An arginine lying on a strand among methionine and aromatic side chains is the most distinctive residue of this site on a UbiC transcription regulator-associated domain-containing protein from unclassified Candidatus Rokubacteria. All structures and binding outcomes described here come from computation, not measurement.

Target sequence: MLYRHAGRGTFSTPTPGGGDRKLRVIGSVGDMVAMGEETWFKLLSREVVPVPANIAQALRLPPGSTAFRVVGVRHADNGPFQHVTAYVPEAIGRALSDEDLSKTSMIGAIERHFATSIKFMEQVTEATLAPRHVAELLQIRPRTPLLLFERTYFALSGEPVEHAQTYQTSRRYPYRMVLSRAERRS

Starting binder, a 67-residue minibinder: SQERVEETAQELLDAMEFNALQTAAEMGIKDLEEVRKQFQKQDPPIYKQLVETLEPAFKELEEEEEQ

Modelled complex:
């Protein structure tokens, strides 16, 4: 079985037509993540809404609760690549400004405002076909294959603080992945 | 075509790995190599599911393009 995943050192594609020209060796895995291009979040809406039952369950909210819903699209230089719907408990959502939401990740803003730390995250991922409204916002055809992430972030207390539904296109990070052997310090 | 399905499945799998690493970095997890190893343990069944999901979708899209 063959697959394209980087380990330490040299990474190469198994695709016959691709060859090695897509690959160079640089730093550690952390260096690879830092080489990603800058992105920004375009906020489309933020409002308090009745919580759908599955979201209430994910956030451990009582039936009939409301939550703060944030909808937006993350962009890179070559266009939009993520459509995000995030739900947070109402008190958390009311404290976040538009600037908090557009300049950082949602979890980063929560951690700063509430002096809390995220302990762990649970995610379910699936491939699906882009719904029409998502496709329009991502500037792709309806039914284009993409990823759907469903995430719940949990604070150190064990309480859920955010549930997000994210559609992501496959082309957002056209990487030239370069791995190198680097001396470890720890 | 099957080649396109497999190519897209690999692209989506690569995007999933990147998302996992980026999310771990955002959470302050420092051992990104361990995150990669844990993700890689799931590669074979994930790739199979991606292909199975994509095959009917590409067949449908190809039929629409022929109109």
């Amino acid at each position: 079985m063959l697959y394209r995943h980087a380990g330490r050192g040299t990474f190469s594609t198994p695709t016959p037509g691709g060859g090695d020209r897509k690959l160079r060796v640089i730093g550690s895995v952390g260096d690879m993540v830092a080489m990603g291009e800058e992105t920004w979040f375009k906020l489309l809406s933020r409002e308090v809404v009745p919580v759908p039952a599955n979201i209430a369950q994910a956030l451990r909210l009582p039936p009939g609760s409301t939550a703060f819903r944030v909808v937006g699209v993350r962009h890179a230089d070559n266009g939009p690549f993520q459509h995000v719907t995030a739900y947070v408990p109402e008190a958390i959502g009311r404290a976040l400004s538009d600037e908090d939401l557009s300049k950082t990740s949602m979890i980063g803003a929560i951690e700063r405002h509430f002096a809390t730390s995220i302990k762990f995250m649970e995610q379910v991922t699936e491939a699906t076909l882009a719904p029409r409204h998502v496709a329009e916002l991502l500037q792709i055809r309806p039914r284009t294959p993409l990823l759907l992430f469903e995430r719940t972030y949990f604070a150190l207390s064990g309480e859920p603080v955010e549930h997000a539904q994210t559609y992501q296109t496959s082309r957002r990070y056209p990487y030239r992945m370069v791995l190198s052997r680097a001396e470890r310090r720890s | 075509s099957q080649e396109r399905v497999e190519e897209t499945a690999q692209e989506l799998l690569d995007a999933m790995e990147f998302n996992a690493l980026q999310t771990a970095a955002e959470m302050g997890i420092k051992d990104l190599e361990e995150v990669r190893k844990q993700f890689q343990k799931q590669d074979p069944p994930i790739y199979k599911q991606l292909v199975e999901t994509l095959e009917p979708a590409f067949k449908e899209l190809e039929e629409e393009e022929e109109q």

Binder helix 1 initially runs from target L146 and L147 past the arginine, R151, to F120 and Y153. Helix 2 reaches target V29, A127, L129, R143 and P145. All substitutions are in the binder, and each mutant is made from, and compared with, the running best.

F18->L is a poorer predicted binder than the starting design. The helix 1 leucine still meets target Y173 and Y175, but the binder moves and its L21 leaves target V29. A smaller, nonaromatic side chain may fit these tyrosines less well.

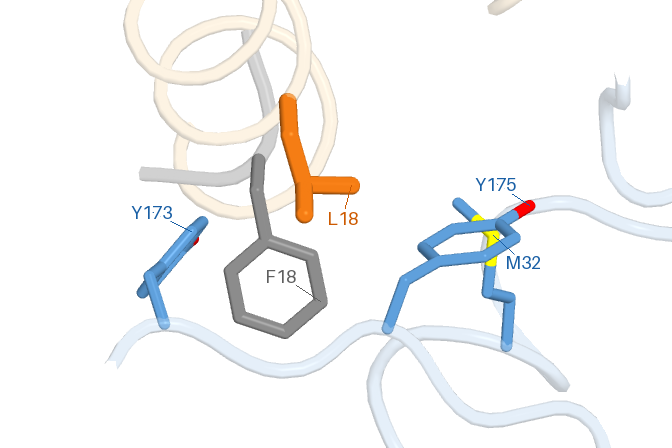
F18->L beside target M32, Y173 and Y175, with the old side chain gray, the new one orange and target residues blue. Here and below, any dashes link polar atoms that lie close in one sampled model; some don't hold up in repeat predictions, and the text doesn't count them.

E11->D + L32->I + F39->V scores level with the starting design, which remains the running best. Binder position 11 still grazes target S170, position 32 stays against V29, and position 39 makes no lasting contact. As the binder repositions, its N19 trades a hydrogen bond with target Q123 for one with Q168. Binder M16 and I46 gain packing while R36 loses it, so the changes may cancel.

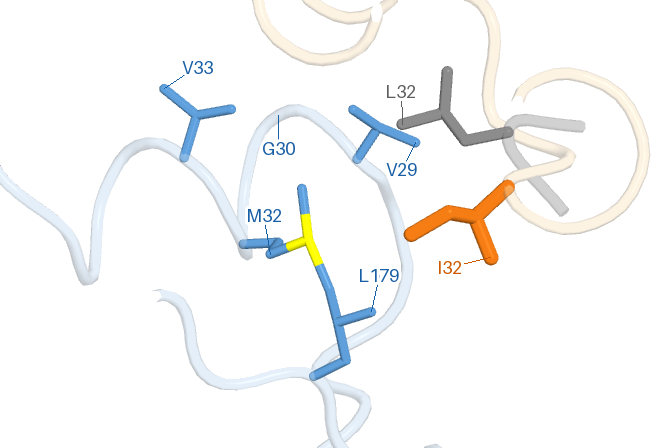
L32->I near target V29, M32 and V33.

R36->E is expected to be a much weaker binder. The helix 2 arginine rests against target V29, whereas the mutant cannot be placed reliably. Charge reversal may matter, since lost packing alone explains little: the preceding mutant gives up that contact at no net cost.

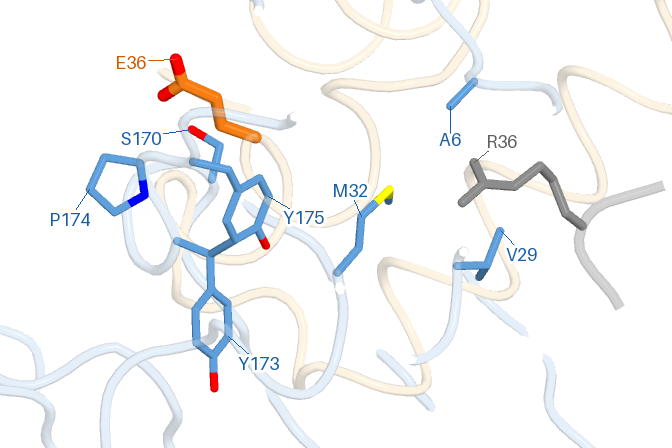
R36->E overlaid on the earlier pose, near target V29, M32 and Y173.

T23->V scores above the starting design and becomes the running best. In helix 1, threonine touches target M121 and hydrogen-bonds to R151. Valine, similar in shape but with a methyl replacing the hydroxyl, nestles against M121, R151 and Y153 in an adjusted pose. Nonpolar packing here appears to be worth more than the hydrogen bond.

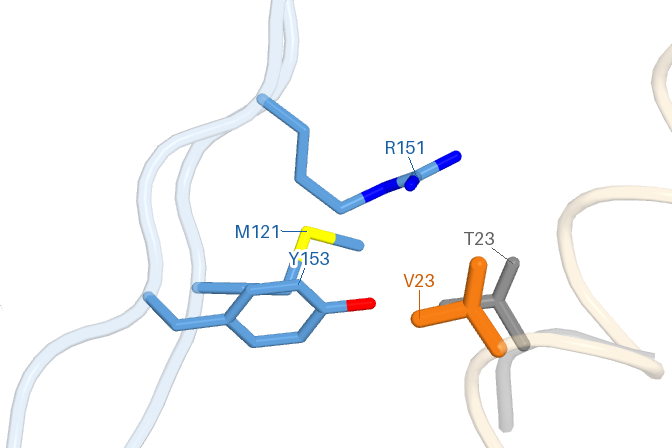
T23->V with target M121, R151 and Y153.

R36->K falls far below the running best in predicted binding. In the T23->V background, the arginine donates a hydrogen bond to the backbone of target G27; with lysine, no dependable arrangement emerges. Positive charge is evidently insufficient, and the glutamate and lysine results together suggest a need for arginine's reach and broad hydrogen-bonding group.

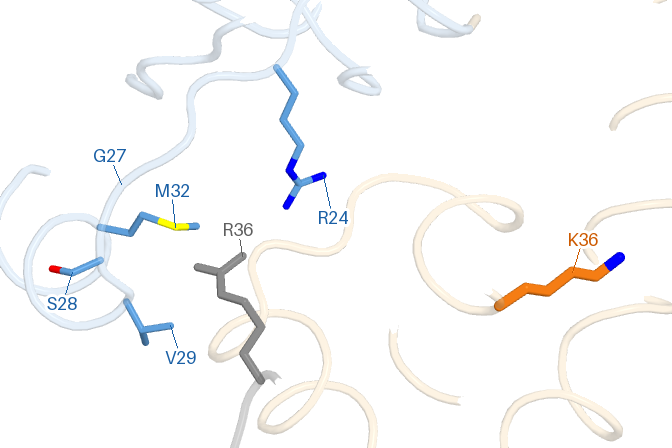
R36->K overlaid on the earlier pose, near target G27, S28 and V29.

L12->I + D14->L + E60->Q is a far poorer predicted binder. Beforehand, binder L12 sits against target L146, L147 and S170, D14 brushes R8, and E60 forms a salt bridge with R143. The mutant's placement is uncertain. Altered branching at position 12 or lost charge could be responsible, but the effects cannot be separated.

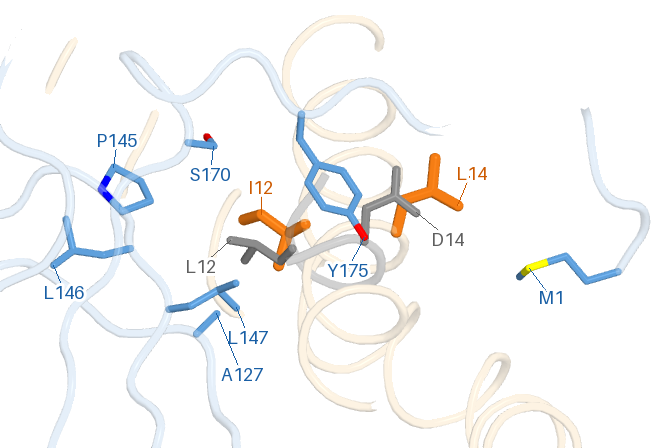
L12->I and D14->L, with target L146, L147 and S170.

With E26->K, expected binding is much weaker. The helix 1 glutamate lies against target S105, and the lysine mutant has no well-defined binding mode. This contact does not explain so large a loss, though target R151 in the same region might disfavor a positive charge.

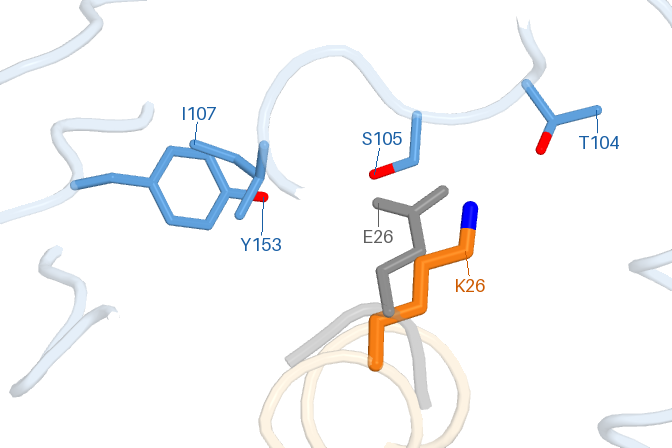
E26->K near target S105, I107 and Y153.

A15->Y scores far below the running best. The backbone of this helix 1 alanine hydrogen-bonds to target Q168, while the mutant yields no trustworthy complex. So close an approach probably leaves little room for an aromatic ring.

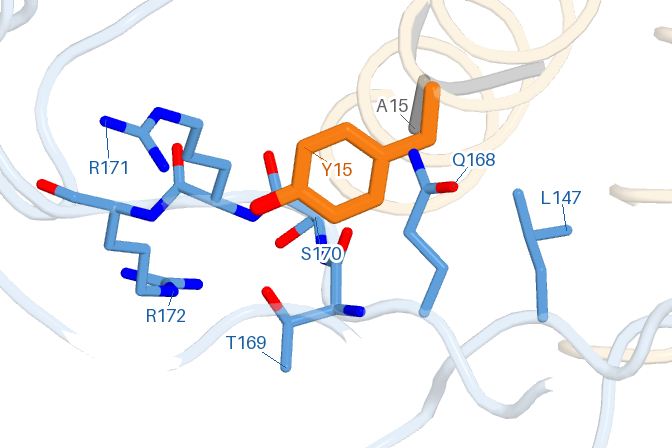
A15->Y overlaid on the earlier pose, near target L147, Q168 and S170.

F18->A + E26->D + E60->H is expected to bind more weakly. In a changed pose, binder position 18 loses its light contact with target F81 and Q168, D26 keeps the contact with S105, and H60 only skims R143 in place of the salt bridge. Either loss could contribute.

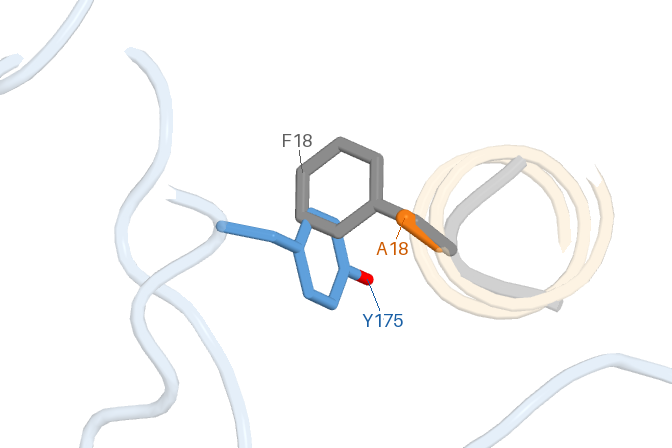
F18->A near target Y175, with the old binder overlaid on the new pose.

V23->P gives a much poorer predicted binder. Valine fits against target M121, R151 and Y153, but the proline mutant finds no convincing position. Proline lacks the amide hydrogen that a helix needs and probably distorts helix 1 at this contact.

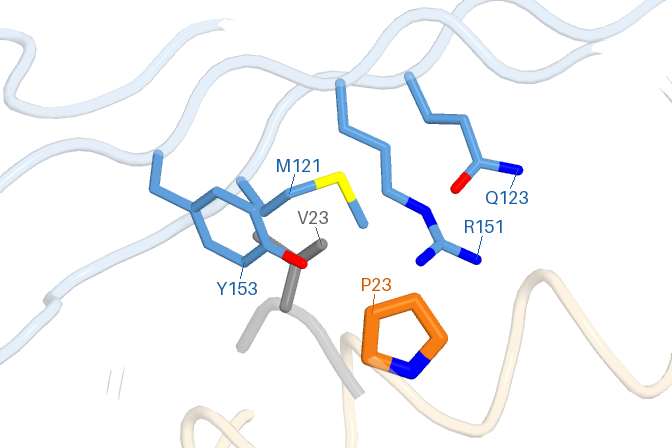
V23->P with target M121, R151 and Y153.

D14->S + M16->L + L54->F scores below the running best. The binder resettles, with position 14 losing its faint contact with target R8 and position 16 keeping T125 but exchanging L147 for F149. On helix 2, F54 extends from target P145 to A127, T128 and L129. That wider contact does not bring a net gain, and no single substitution can be blamed.

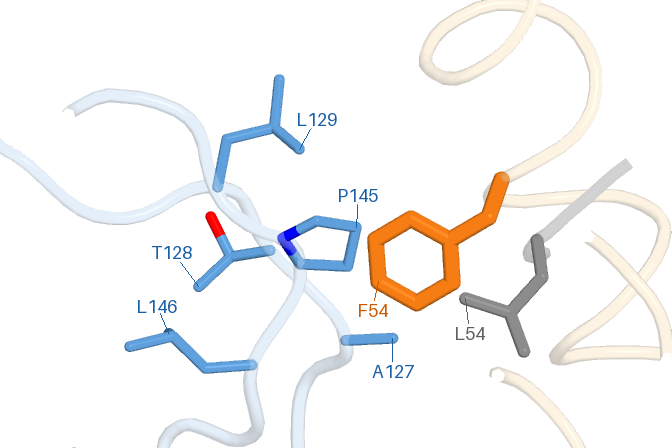
L54->F beside target A127, T128, L129 and P145.

L21->I leaves predicted binding essentially unchanged and is not carried forward. The helix 1 leucine just reaches target V29, while isoleucine leans on M32 as the binder moves. Either nonpolar shape seems to suit this hydrophobic target helix.

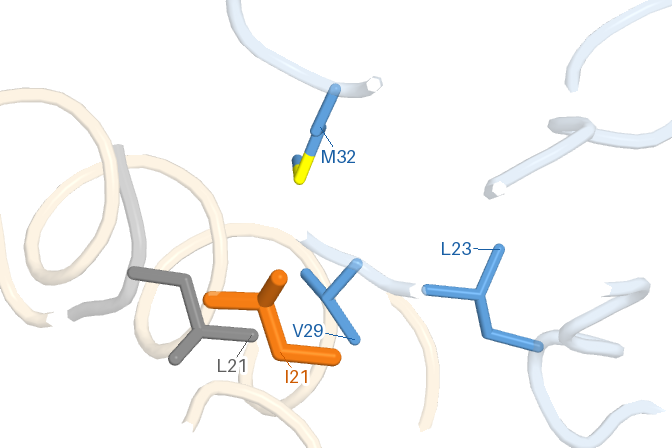
L21->I near target L23, V29 and M32.

For Q10->P + P45->L + T53->A, much weaker binding is expected. In the running best, binder Q10 touches and hydrogen-bonds to target R8, P45 has no persistent partner, and T53 meets A127. The mutant cannot be confidently positioned. It removes contacting side chains and changes the proline pattern of both helices, leaving the cause open.

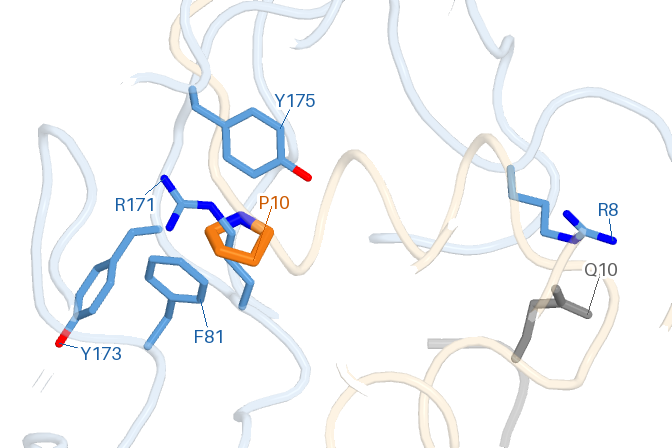
Q10->P overlaid on the earlier pose, near target R8, F81 and Y173.

E11->H + L12->S + E64->V is a markedly poorer predicted binder, far below the running best. Binder E11 is marginal at target S170, but L12 covers L146 and L147, and E64 pairs with R143. No reliable complex is found for the mutant. Losing a hydrophobic anchor and an ion pair together is a plausible cause.

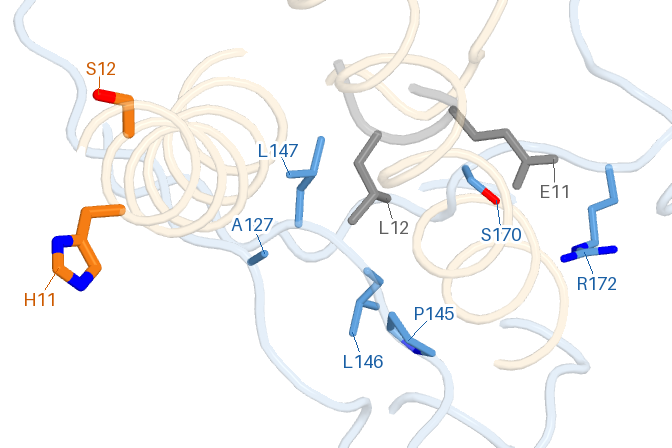
L12->S and E11->H overlaid on the earlier pose, near target L146, L147 and S170.

A57->L is a better predicted binder and is carried forward with T23->V as the running best. The helix 2 alanine reaches only target L129, whereas leucine spans T128 and L129. The binder also resettles, bringing its F18 onto target F81 and its L61 onto L129. The larger side chain probably fills space left open along this strand.

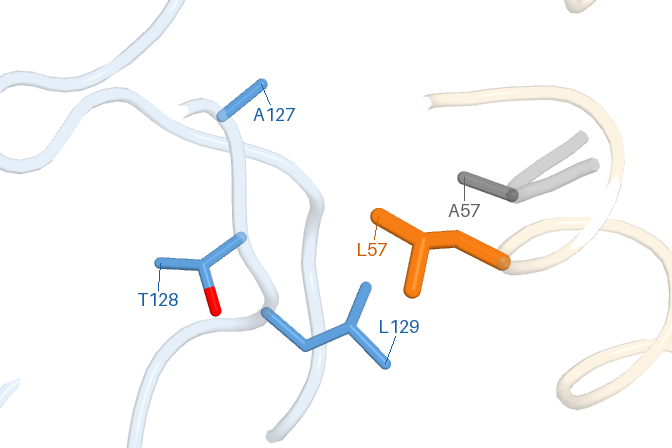
A57->L beside target A127, T128 and L129.

Q10->P on its own scores far below the new running best. The glutamine now has no consistent target partner, yet the mutant's placement is unreliable. Contacts do not account for this; a disturbance of helix 1 might.

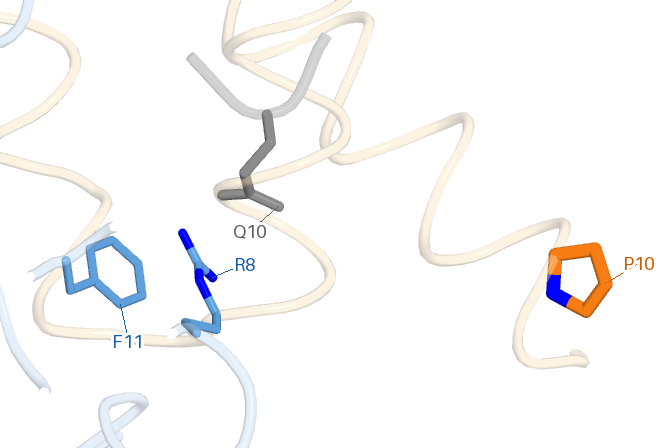
Q10->P overlaid on the earlier pose, near target R8 and F11.

A15->W + I29->V + Q40->F is expected to be a far weaker binder. Tryptophan hydrogen-bonds to the backbone of target S170 and touches Y173 and Y175, while binder positions 29 and 40 lose slight contacts with target V29 and R4. Binder F18 moves from target F81 to M177, L12 leaves S170, and Q22 loses its hydrogen bond to Q82. As with tyrosine, bulk at position 15 may displace helix 1, although the other substitutions could contribute.

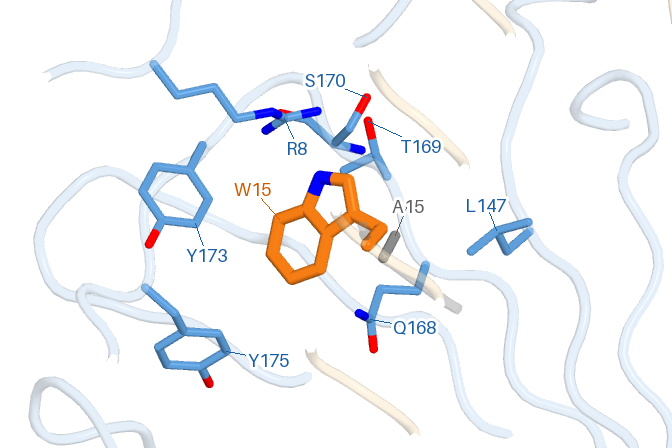
A15->W among target Q168, S170, Y173 and Y175.

Q10->P + D43->A + E52->K scores above the running best and replaces it. In a new pose, binder P10 rests on target R21, A43 gives up the aspartate's salt bridge with R4 and lightly touches S12 and T13, and position 52 remains without a stable partner. Since Q10->P alone is strongly unfavorable in the same background, one or both helix 2 substitutions must change its effect. They make the binder less negative and may allow a placement that accommodates proline.

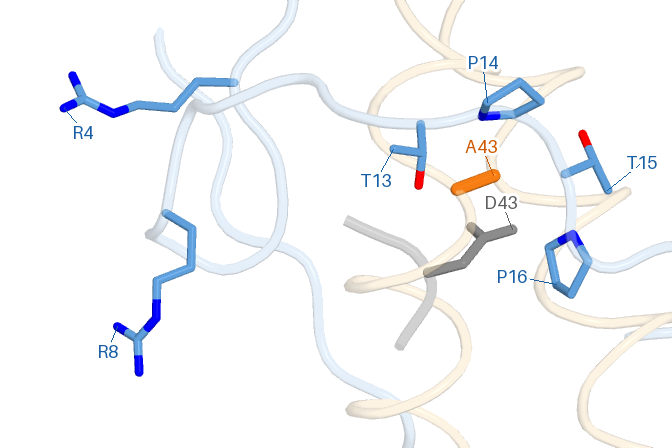
D43->A near target R4, R8, T13 and P14.

The best design overall carries Q10->P + T23->V + D43->A + E52->K + A57->L. It is a far better predicted binder than the start, and its interface is modelled with confidence.

Final binder: SQERVEETAPELLDAMEFNALQVAAEMGIKDLEEVRKQFQKQAPPIYKQLVKTLEPLFKELEEEEEQ

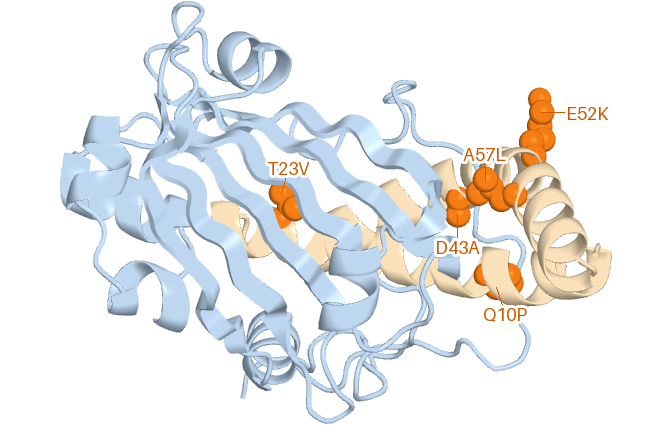
The final complex, with the target pale blue, the binder pale orange and side chains that differ from the start as orange spheres.

The predictions favor nonpolar side chains matched to the target's strands, most clearly valine at binder position 23, against M121, R151 and Y153, and leucine at 57, against T128 and L129. Binder L12, M16, F18 and M27 supply further hydrophobic contacts. Around these, binder N19, Q22 and E26 hydrogen-bond to target Q123, Q82 and Y153, and binder E60 and E64 pair with target R143. Support for L12 and the acidic pair comes only from contacts and combined substitutions.

The predictions also favor retaining a small residue at binder position 15 and arginine at 36, while leucine and isoleucine serve equally at 21. They disfavor aromatic bulk at 15, leucine at 18, proline at 23 and lysine at 26. Proline at 10 is favored only in the company of D43->A + E52->K.